Reading a minibinder's interface with acylphosphatase

The binder covers a mixed surface on acylphosphatase from Methanogenium: a helical stretch rich in positive charge, a strand bearing an isoleucine, and nearby loops that contribute a phenylalanine. The binder itself is a helical protein of 87 residues.

Target sequence: MERDATGVLQRTVGIIVTGRVQHVGFRACVKKTAQNLAVTGVVMNLPDGTVSIRATAEPVILEKFVSLLYSCPRALVRDVRIADETDCVFDGFSIVFAE

Starting binder sequence: NNSGLSGKEKERKNKRKKKKFMRALQKLERRMKAGEATKQDYHKLANALMDLVLAGIAEEFVKELMKNPKFREPIEEAIREVKEIMQ

Predicted starting complex, target first:
Amino acid sequence: MERDATGVLQRTVGIIVTGRVQHVGFRACVKKTAQNLAVTGVVMNLPDGTVSIRATAEPVILEKFVSLLYSCPRALVRDVRIADETDCVFDGFSIVFAE
Amino acid sequence: NNSGLSGKEKERKNKRKKKKFMRALQKLERRMKAGEATKQDYHKLANALMDLVLAGIAEEFVKELMKNPKFREPIEEAIREVKEIMQ
Repeated sequence: MERDATGVLQRTVGIIVTGRVQHVGFRACVKKTAQNLAVTGVVMNLPDGTVSIRATAEPVILEKFVSLLYSCPRALVRDVRIADETDCVFDGFSIVFAE
Repeated sequence: NNSGLSGKEKERKNKRKKKKFMRALQKLERRMKAGEATKQDYHKLANALMDLVLAGIAEEFVKELMKNPKFREPIEEAIREVKEIMQ
């Protein structure tokens, strides 16, 4: 975990979301939830039907962010796998695409 | 928390979203004119449009901008991408 320029502790995590999470507006819900919590990072649909998220925020904010993913309308989240990742700085929260 | 503080913070965030959209729009339009626009330029505009949509401030702002013909095509493409993401 690293501190930002203000001394606030930040952590970057990778998150894989499994369930009925593609083509149901889930990435938009993730982006809105992240912005409401000041979480930065990216979200992307994967070819295997899962959703990949990289997210940077305070640990307690990341816990809240993850808990709110289960509440996204039209989506059915069955599993959320989280792993620590190398700290990364993001400009806001964006939806990204595989080329 | 009082409603005045919340309202002021919301207005400040909305102004930032509009500025980010304008910067992305102007950059994409310029790069389109030069034949240098990339997929990332389009995705950046779509993400900025998504921010306006999610905040509920896109319709009137975007409608006014589309009166300028040079912005019509890039905005129409961003709308298509946002619709795909939202479905």

At the start, the binder's second helix sets M50, D51 and L54 against the target's helical stretch around K31, while its H43 and N47 reach target S94, I95 and F97. From the binder's fourth helix, E81 and I85 also meet F97, and the chain ends beside target G25.

Every structure and binding outcome here is computed, with no measurement behind it. Each round changes the running best, initially the starting binder, and is compared with it.

Round 1. How does predicted affinity respond to L54Q?

Result: Predicted affinity holds about steady, and L54 stays. This second-helix leucine rests on target K31 and K32. Glutamine keeps the K32 contact and hydrogen-bonds to the backbone of target A28, apparently an even trade of nonpolar contact for polar.

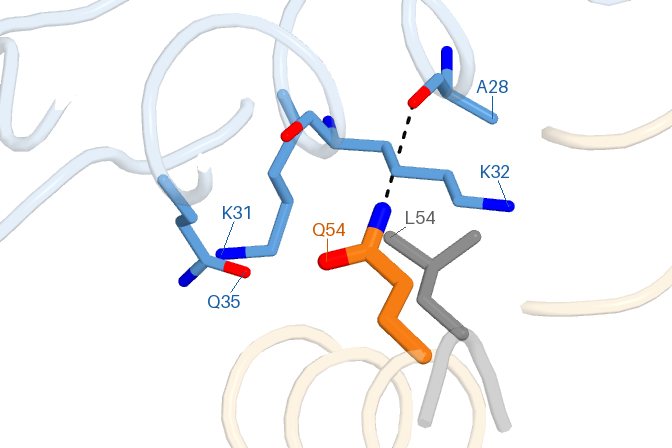
L54Q beside target A28, K31, K32 and Q35, with the old side chain gray, the new one orange and target residues blue. These views use one predicted model apiece and draw its polar contacts as dashes; some don't hold up in repeat predictions, and the text doesn't count them.

Round 2. What is the expected binding outcome of I85M?

Result: Probably improved binding, and I85M enters the running best. In the fourth helix, isoleucine touches target R27, A28, I95 and F97, whereas methionine keeps to the hydrophobic I95 and F97. Binder E84 gains contact with F97 and a hydrogen bond from its backbone to R27, and binder M86 reaches A28. The flexible, unbranched methionine may let this end of the helix settle more comfortably.

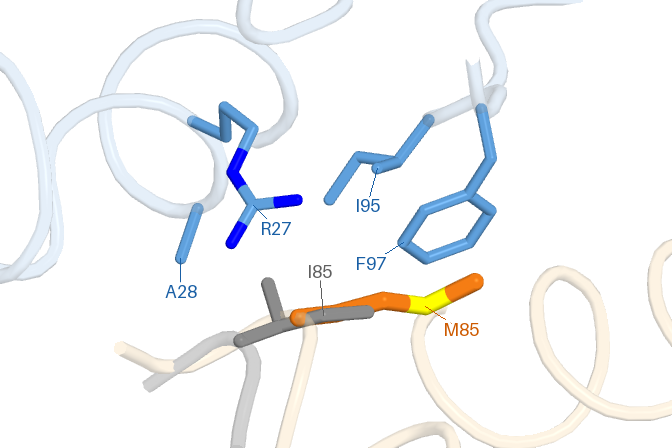
I85M with target R27, A28, I95 and F97.

Round 3. Does L54K disrupt the binder's association with the target?

Result: Yes, predicted association is severely disrupted, and the change is dropped. Leucine lies against target K31 and K32, but with lysine the binder cannot be placed reliably. Since neutral glutamine is tolerated here, repulsion between like charges is a plausible cause.

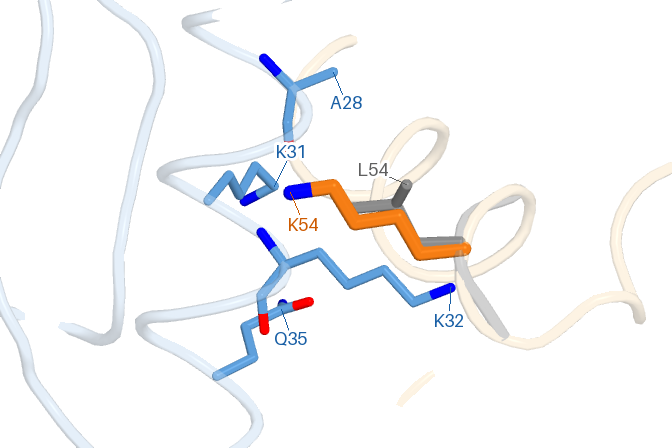
L54K laid onto the earlier design's pose, near target A28, K31, K32 and Q35.

Round 4. Briefly: K20R/D51L and binding?

Result: The pair greatly impairs predicted binding and is set aside. Binder K20, in the first helix, only grazes target D91, while D51, in the second, forms a salt bridge with target K31 and a hydrogen bond to Q35. The variant has no dependable bound position. Leucine can make neither of aspartate's interactions, which casts suspicion on D51L, though this round cannot separate the changes.

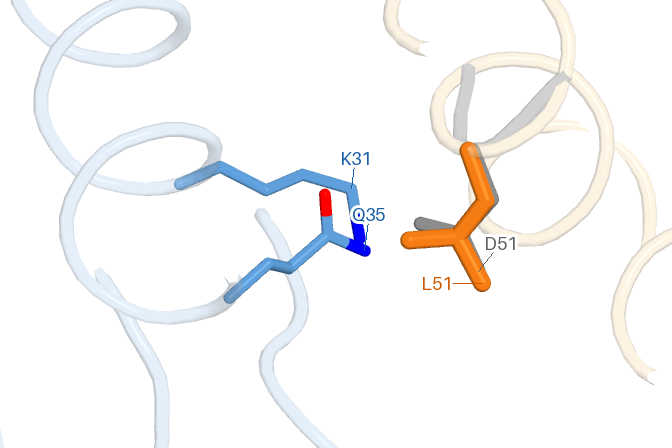
D51L overlaid on the earlier design's pose, with target K31 and Q35.

Round 5. What happens to predicted affinity with M50L/F61L?

Result: Predicted affinity rises, and both changes are carried forward. In the second helix, M50 touches target A28 and K31, while L50 touches K31 and I95. Binder L54 loses contact with K31, and binder M86 with A28. Position 61, in the third helix, has no lasting target contact either way. Leucine may fit better at 50, or the change at 61 may help the binder's own packing, so neither earns the credit alone.

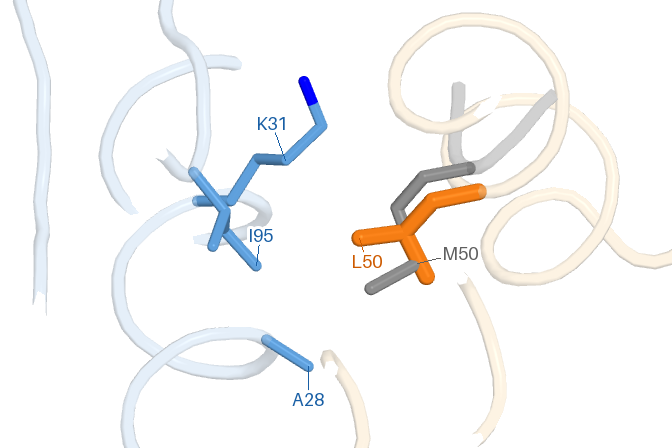
M50L among target A28, K31 and I95.

Round 6. What binding outcome is expected from Q87I?

Result: Probably diminished binding, so Q87 stays. The binder's terminal residue hydrogen-bonds through its backbone to target R27 with either side chain, and the contacts do not explain the decline.

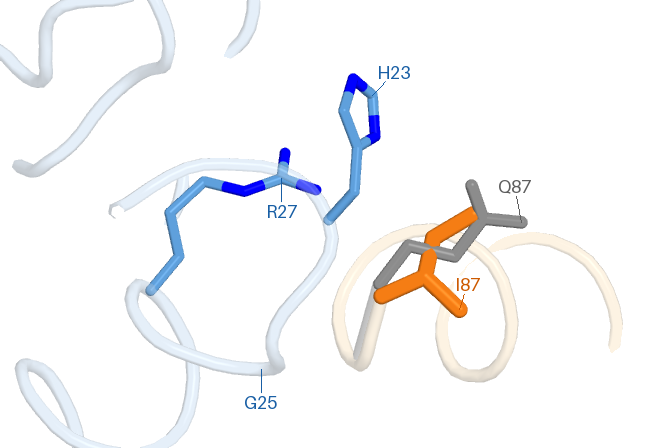
Q87I near target H23, G25 and R27.

Round 7. Does M86L disrupt association with the target?

Result: No, modelled association is essentially unaffected, and M86 remains. This fourth-helix methionine only brushes target G25, and leucine brushes G25 and A28. With so little contact, exchanging one nonpolar side chain for another seems to matter little.

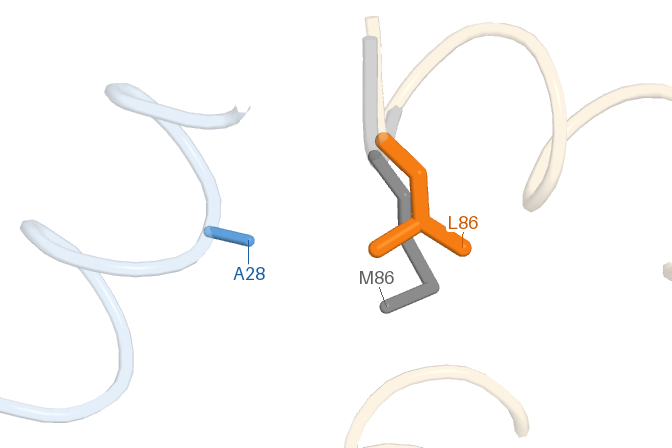
M86L beside target A28.

Round 8. In short: E84A and binding?

Result: It sharply impairs predicted binding and is not kept. In the running best, E84 of the fourth helix forms a salt bridge with target R27, hydrogen-bonds to it through the backbone, and leans on target F97. Alanine retains only the backbone bond. Losing the charge pairing, the packing or both probably accounts for the cost.

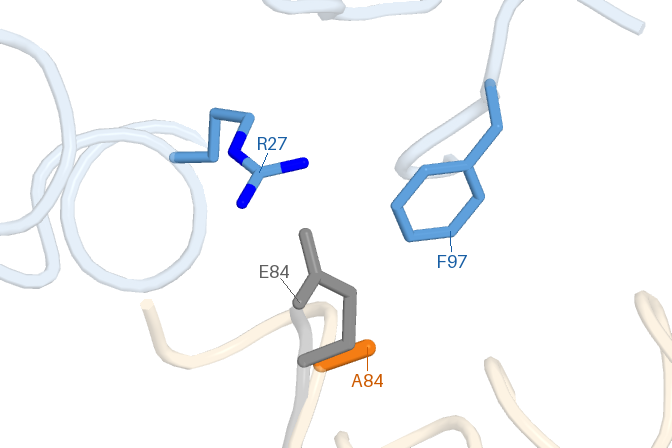
E84A with target R27 and F97.

Round 9. How does D51Y alter predicted affinity?

Result: Predicted affinity falls steeply, and D51 stays. Aspartate engages target K31 and Q35, while the tyrosine variant yields no trustworthy model of the complex. A bulky, neutral ring cannot replace the salt bridge and may also crowd the target's helix.

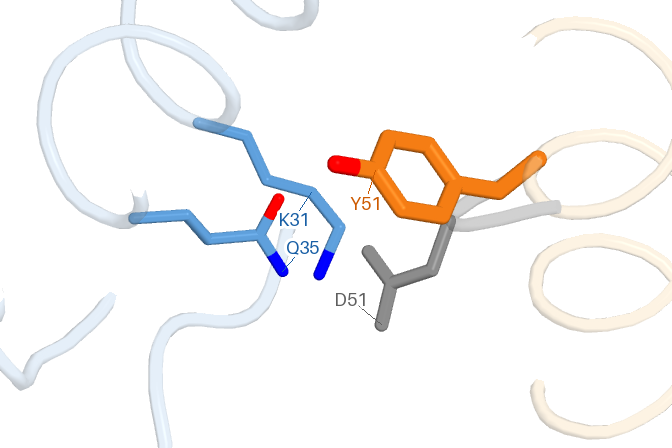
D51Y laid onto the earlier design's pose, facing target K31 and Q35.

Round 10. What is the expected effect of E81I on binding?

Result: Probably improved binding, and E81I joins the running best. Both side chains rest on target F97 from the fourth helix, and binder L50 loses its contact with target I95. The benefit may lie in the kind of contact, since a hydrophobic side chain suits a phenyl ring better than a carboxylate, which is costly to shield from water.

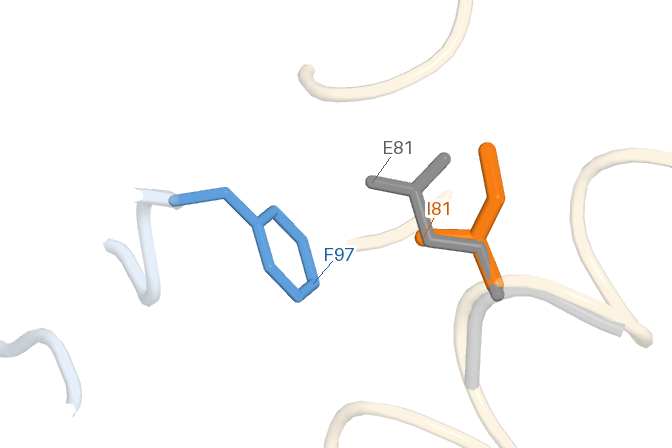
E81I against target F97.

Round 11. Does L50S/Q87F disrupt the binder's association?

Result: Yes, predicted association is strongly disrupted, and neither change is kept. Binder S50 hydrogen-bonds to target K31 in place of leucine's packing, and F87 meets target H23 instead of bonding to R27. Elsewhere, binder N47 and L54 gain contacts with K31, and E84 gains a salt bridge to R27 that the running best by now lacks. These additions apparently fail to offset the losses, but either change could be responsible.

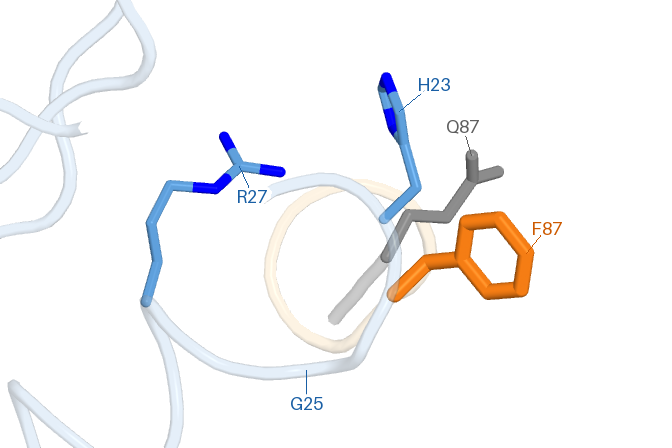
Q87F with target H23, G25 and R27.

Round 12. Briefly: E84W/Q87E and binding?

Result: The pair impairs predicted binding and is dropped. Tryptophan preserves position 84's backbone bond to target R27 and its contact with F97. Binder residue 87 trades its bond to R27 for one between its backbone and that of target G25. Removing a negative charge near R27 at position 84 could hurt, although the pair does not isolate that effect.

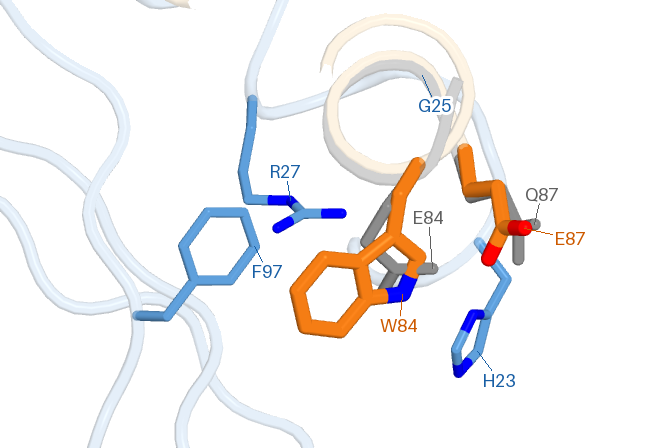
E84W/Q87E near target H23, G25, R27 and F97.

Round 13. How does predicted affinity respond to L50E/D51Y?

Result: Predicted affinity falls a long way, and the running best stands. Binder L50 and D51 both contact target K31, and with both replaced no reliable arrangement emerges. D51Y is already very damaging alone, and a glutamate next door does not rescue it.

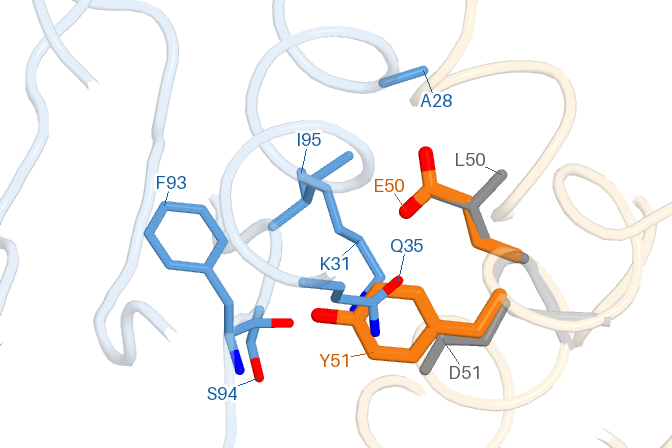
L50E/D51Y overlaid on the earlier design's pose, with target A28, K31, Q35, F93, S94 and I95.

Round 14. What is the expected binding outcome of M85N/M86G?

Result: Probably much diminished binding, so both methionines stay. Binder N85 keeps target F97 and bonds to R27 through its backbone, but gives up I95, while G86 skims R27 instead of G25. Binder E84 loses its hold on R27 and F97, although binder K39, A46 and L50 gain contacts. A polar residue on a hydrophobic patch and a helix-loosening glycine are both plausible causes.

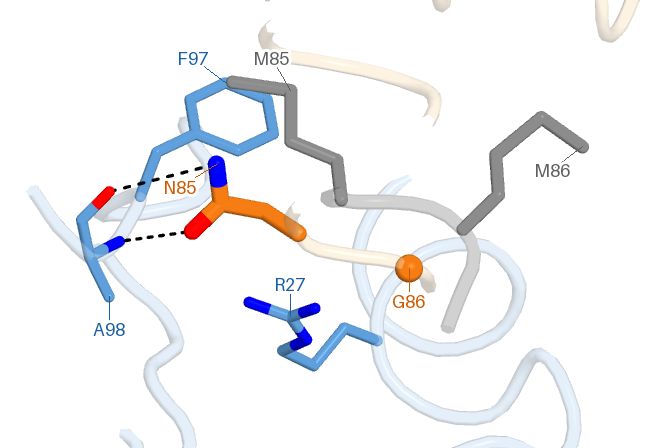
M85N/M86G with the old binder laid onto the new pose, beside target R27, F97 and A98.

Round 15. Does N47L/I81Y disrupt association with the target?

Result: Yes, modelled association is badly disrupted, and the pair is discarded. In the second helix, N47 rests on target S94 and hydrogen-bonds to the backbone of I95, while binder I81 meets F97. The variant's placement is too uncertain to read contacts from. Leucine's side chain cannot make that hydrogen bond, and tyrosine may be too large at 81, but their shares are unknown.

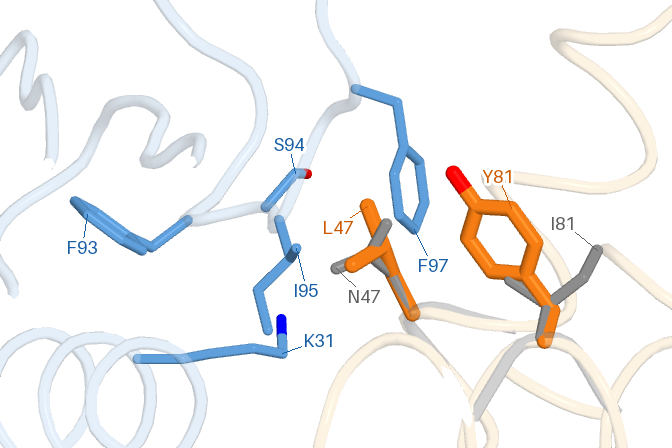
N47L/I81Y laid onto the earlier design's pose, with target K31, F93, S94, I95 and F97.

Round 16. In short: N47E/M85I and binding?

Result: The pair greatly impairs predicted binding and is not adopted. Binder E47 keeps asparagine's contacts, adds packing on target I95 and forms a salt bridge with K31. Binder I85 again spreads onto R27 and A28, E84 lets go of R27 and F97, and the binder's tail shifts its backbone bonds from R27 to target V24, G25 and R74. Undoing round 2 plausibly contributes, though glutamate may carry its own cost. An added salt bridge does not guarantee a better prediction.

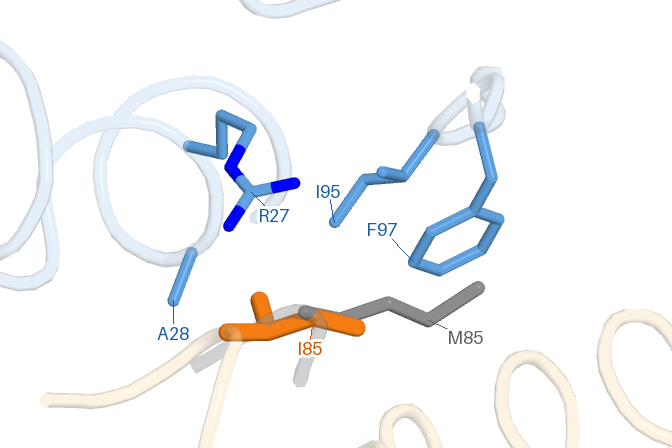
M85I among target R27, A28, I95 and F97.

Round 17. What happens to predicted affinity with K44R/N47L?

Result: Predicted affinity falls sharply, and the running best is unchanged. Binder K44, in the second helix, has only a glancing contact with target D91, whereas N47 bonds to the strand backbone at I95. No convincing bound arrangement is found. Both pairs containing N47L fare this way, which points to the lost hydrogen bond without proving it.

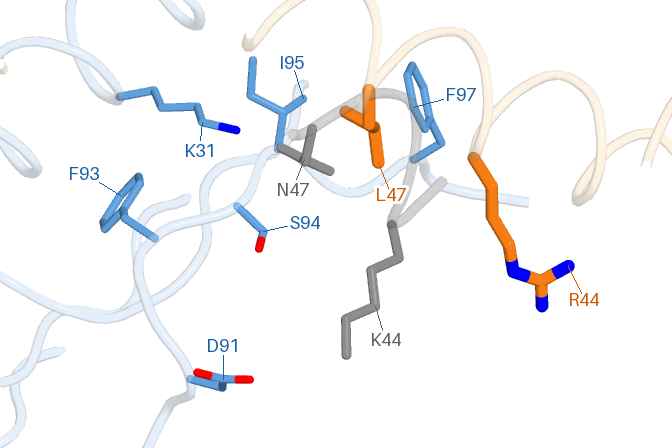
K44R/N47L with target K31, D91, F93, S94, I95 and F97.

Round 18. What binding outcome is expected from Q87E alone?

Result: Probably unchanged binding, and Q87 is retained. Glutamate makes the same backbone hydrogen bond to target R27 as glutamine, and its charge finds no salt bridge. This suggests that the decline in round 12 comes from E84W, alone or in combination.

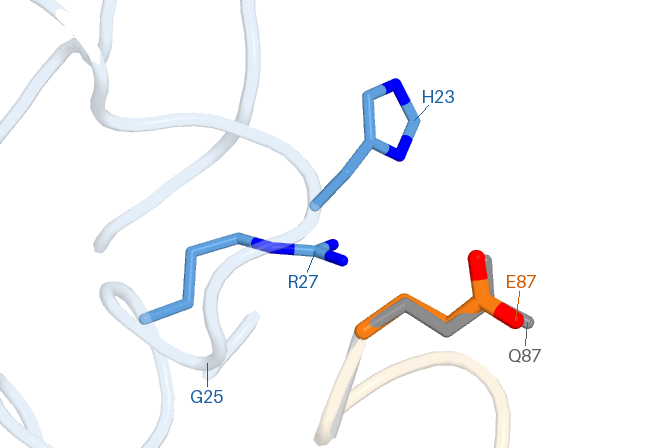
Q87E beside target H23, G25 and R27.

Round 19. Does D51Q disrupt the binder's association with the target?

Result: Yes, predicted association is severely disrupted, and D51 stays. Glutamine could in principle hydrogen-bond to target K31 and Q35, aspartate's partners, yet the binder finds no dependable position. Polarity alone seems insufficient, and the site probably needs aspartate's charge, its short reach or both.

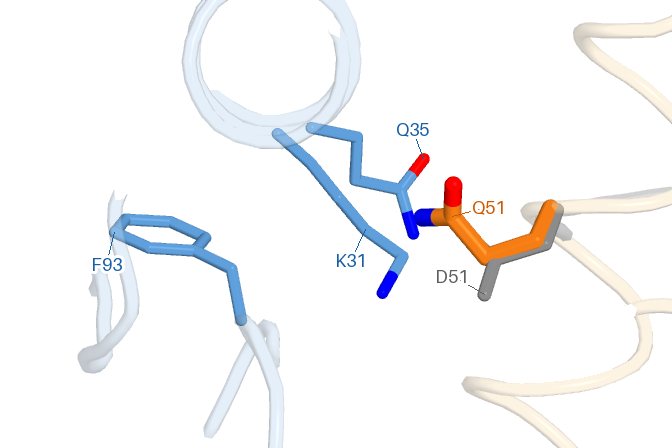
D51Q overlaid on the earlier design's pose, near target K31, Q35 and F93.

The overall best is the design from round 10, carrying M50L/F61L/E81I/I85M. Its predicted binding is far better than that of the start, and its interface is modelled with confidence.

Final binder sequence: NNSGLSGKEKERKNKRKKKKFMRALQKLERRMKAGEATKQDYHKLANALLDLVLAGIAEELVKELMKNPKFREPIEEAIRIVKEMMQ

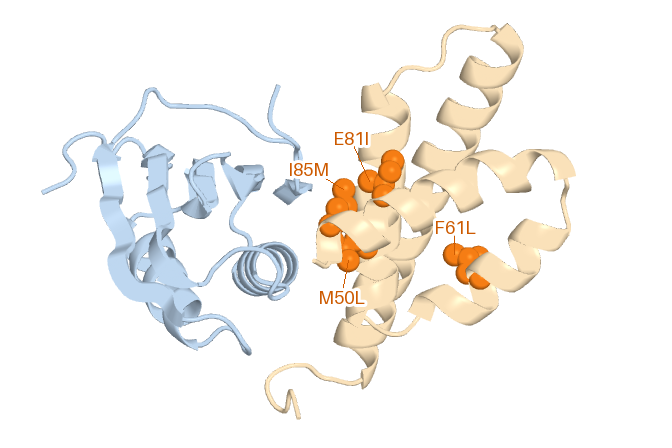
The whole final complex, with the target pale blue, the binder pale orange and the side chains that differ from the start as orange spheres.

Against this target, the predictions favor precise polar contacts alongside hydrophobic packing. On the binder's second helix, they favor aspartate at 51 to engage target K31 and Q35, since every variant that replaces it fares far worse. They also favor asparagine at 47 for the backbone of target I95 and leucine at 50 against K31, although that evidence comes only from paired changes.

Around target F97, which binder H43 also touches, the predictions favor isoleucine over glutamate at 81 and methionine over isoleucine at 85, where it also meets I95. At 84 they favor glutamate, which can lie along F97 while bringing a negative charge near target R27.

The edges allow some freedom, with glutamine tolerated at binder position 54, leucine at 86 and glutamate at 87. The predictions argue against a positive charge at 54 beside the target's lysines, a neutral residue at 51, alanine or probably tryptophan at 84, isoleucine at 87 and, less certainly, a side chain at 47 that cannot form a hydrogen bond.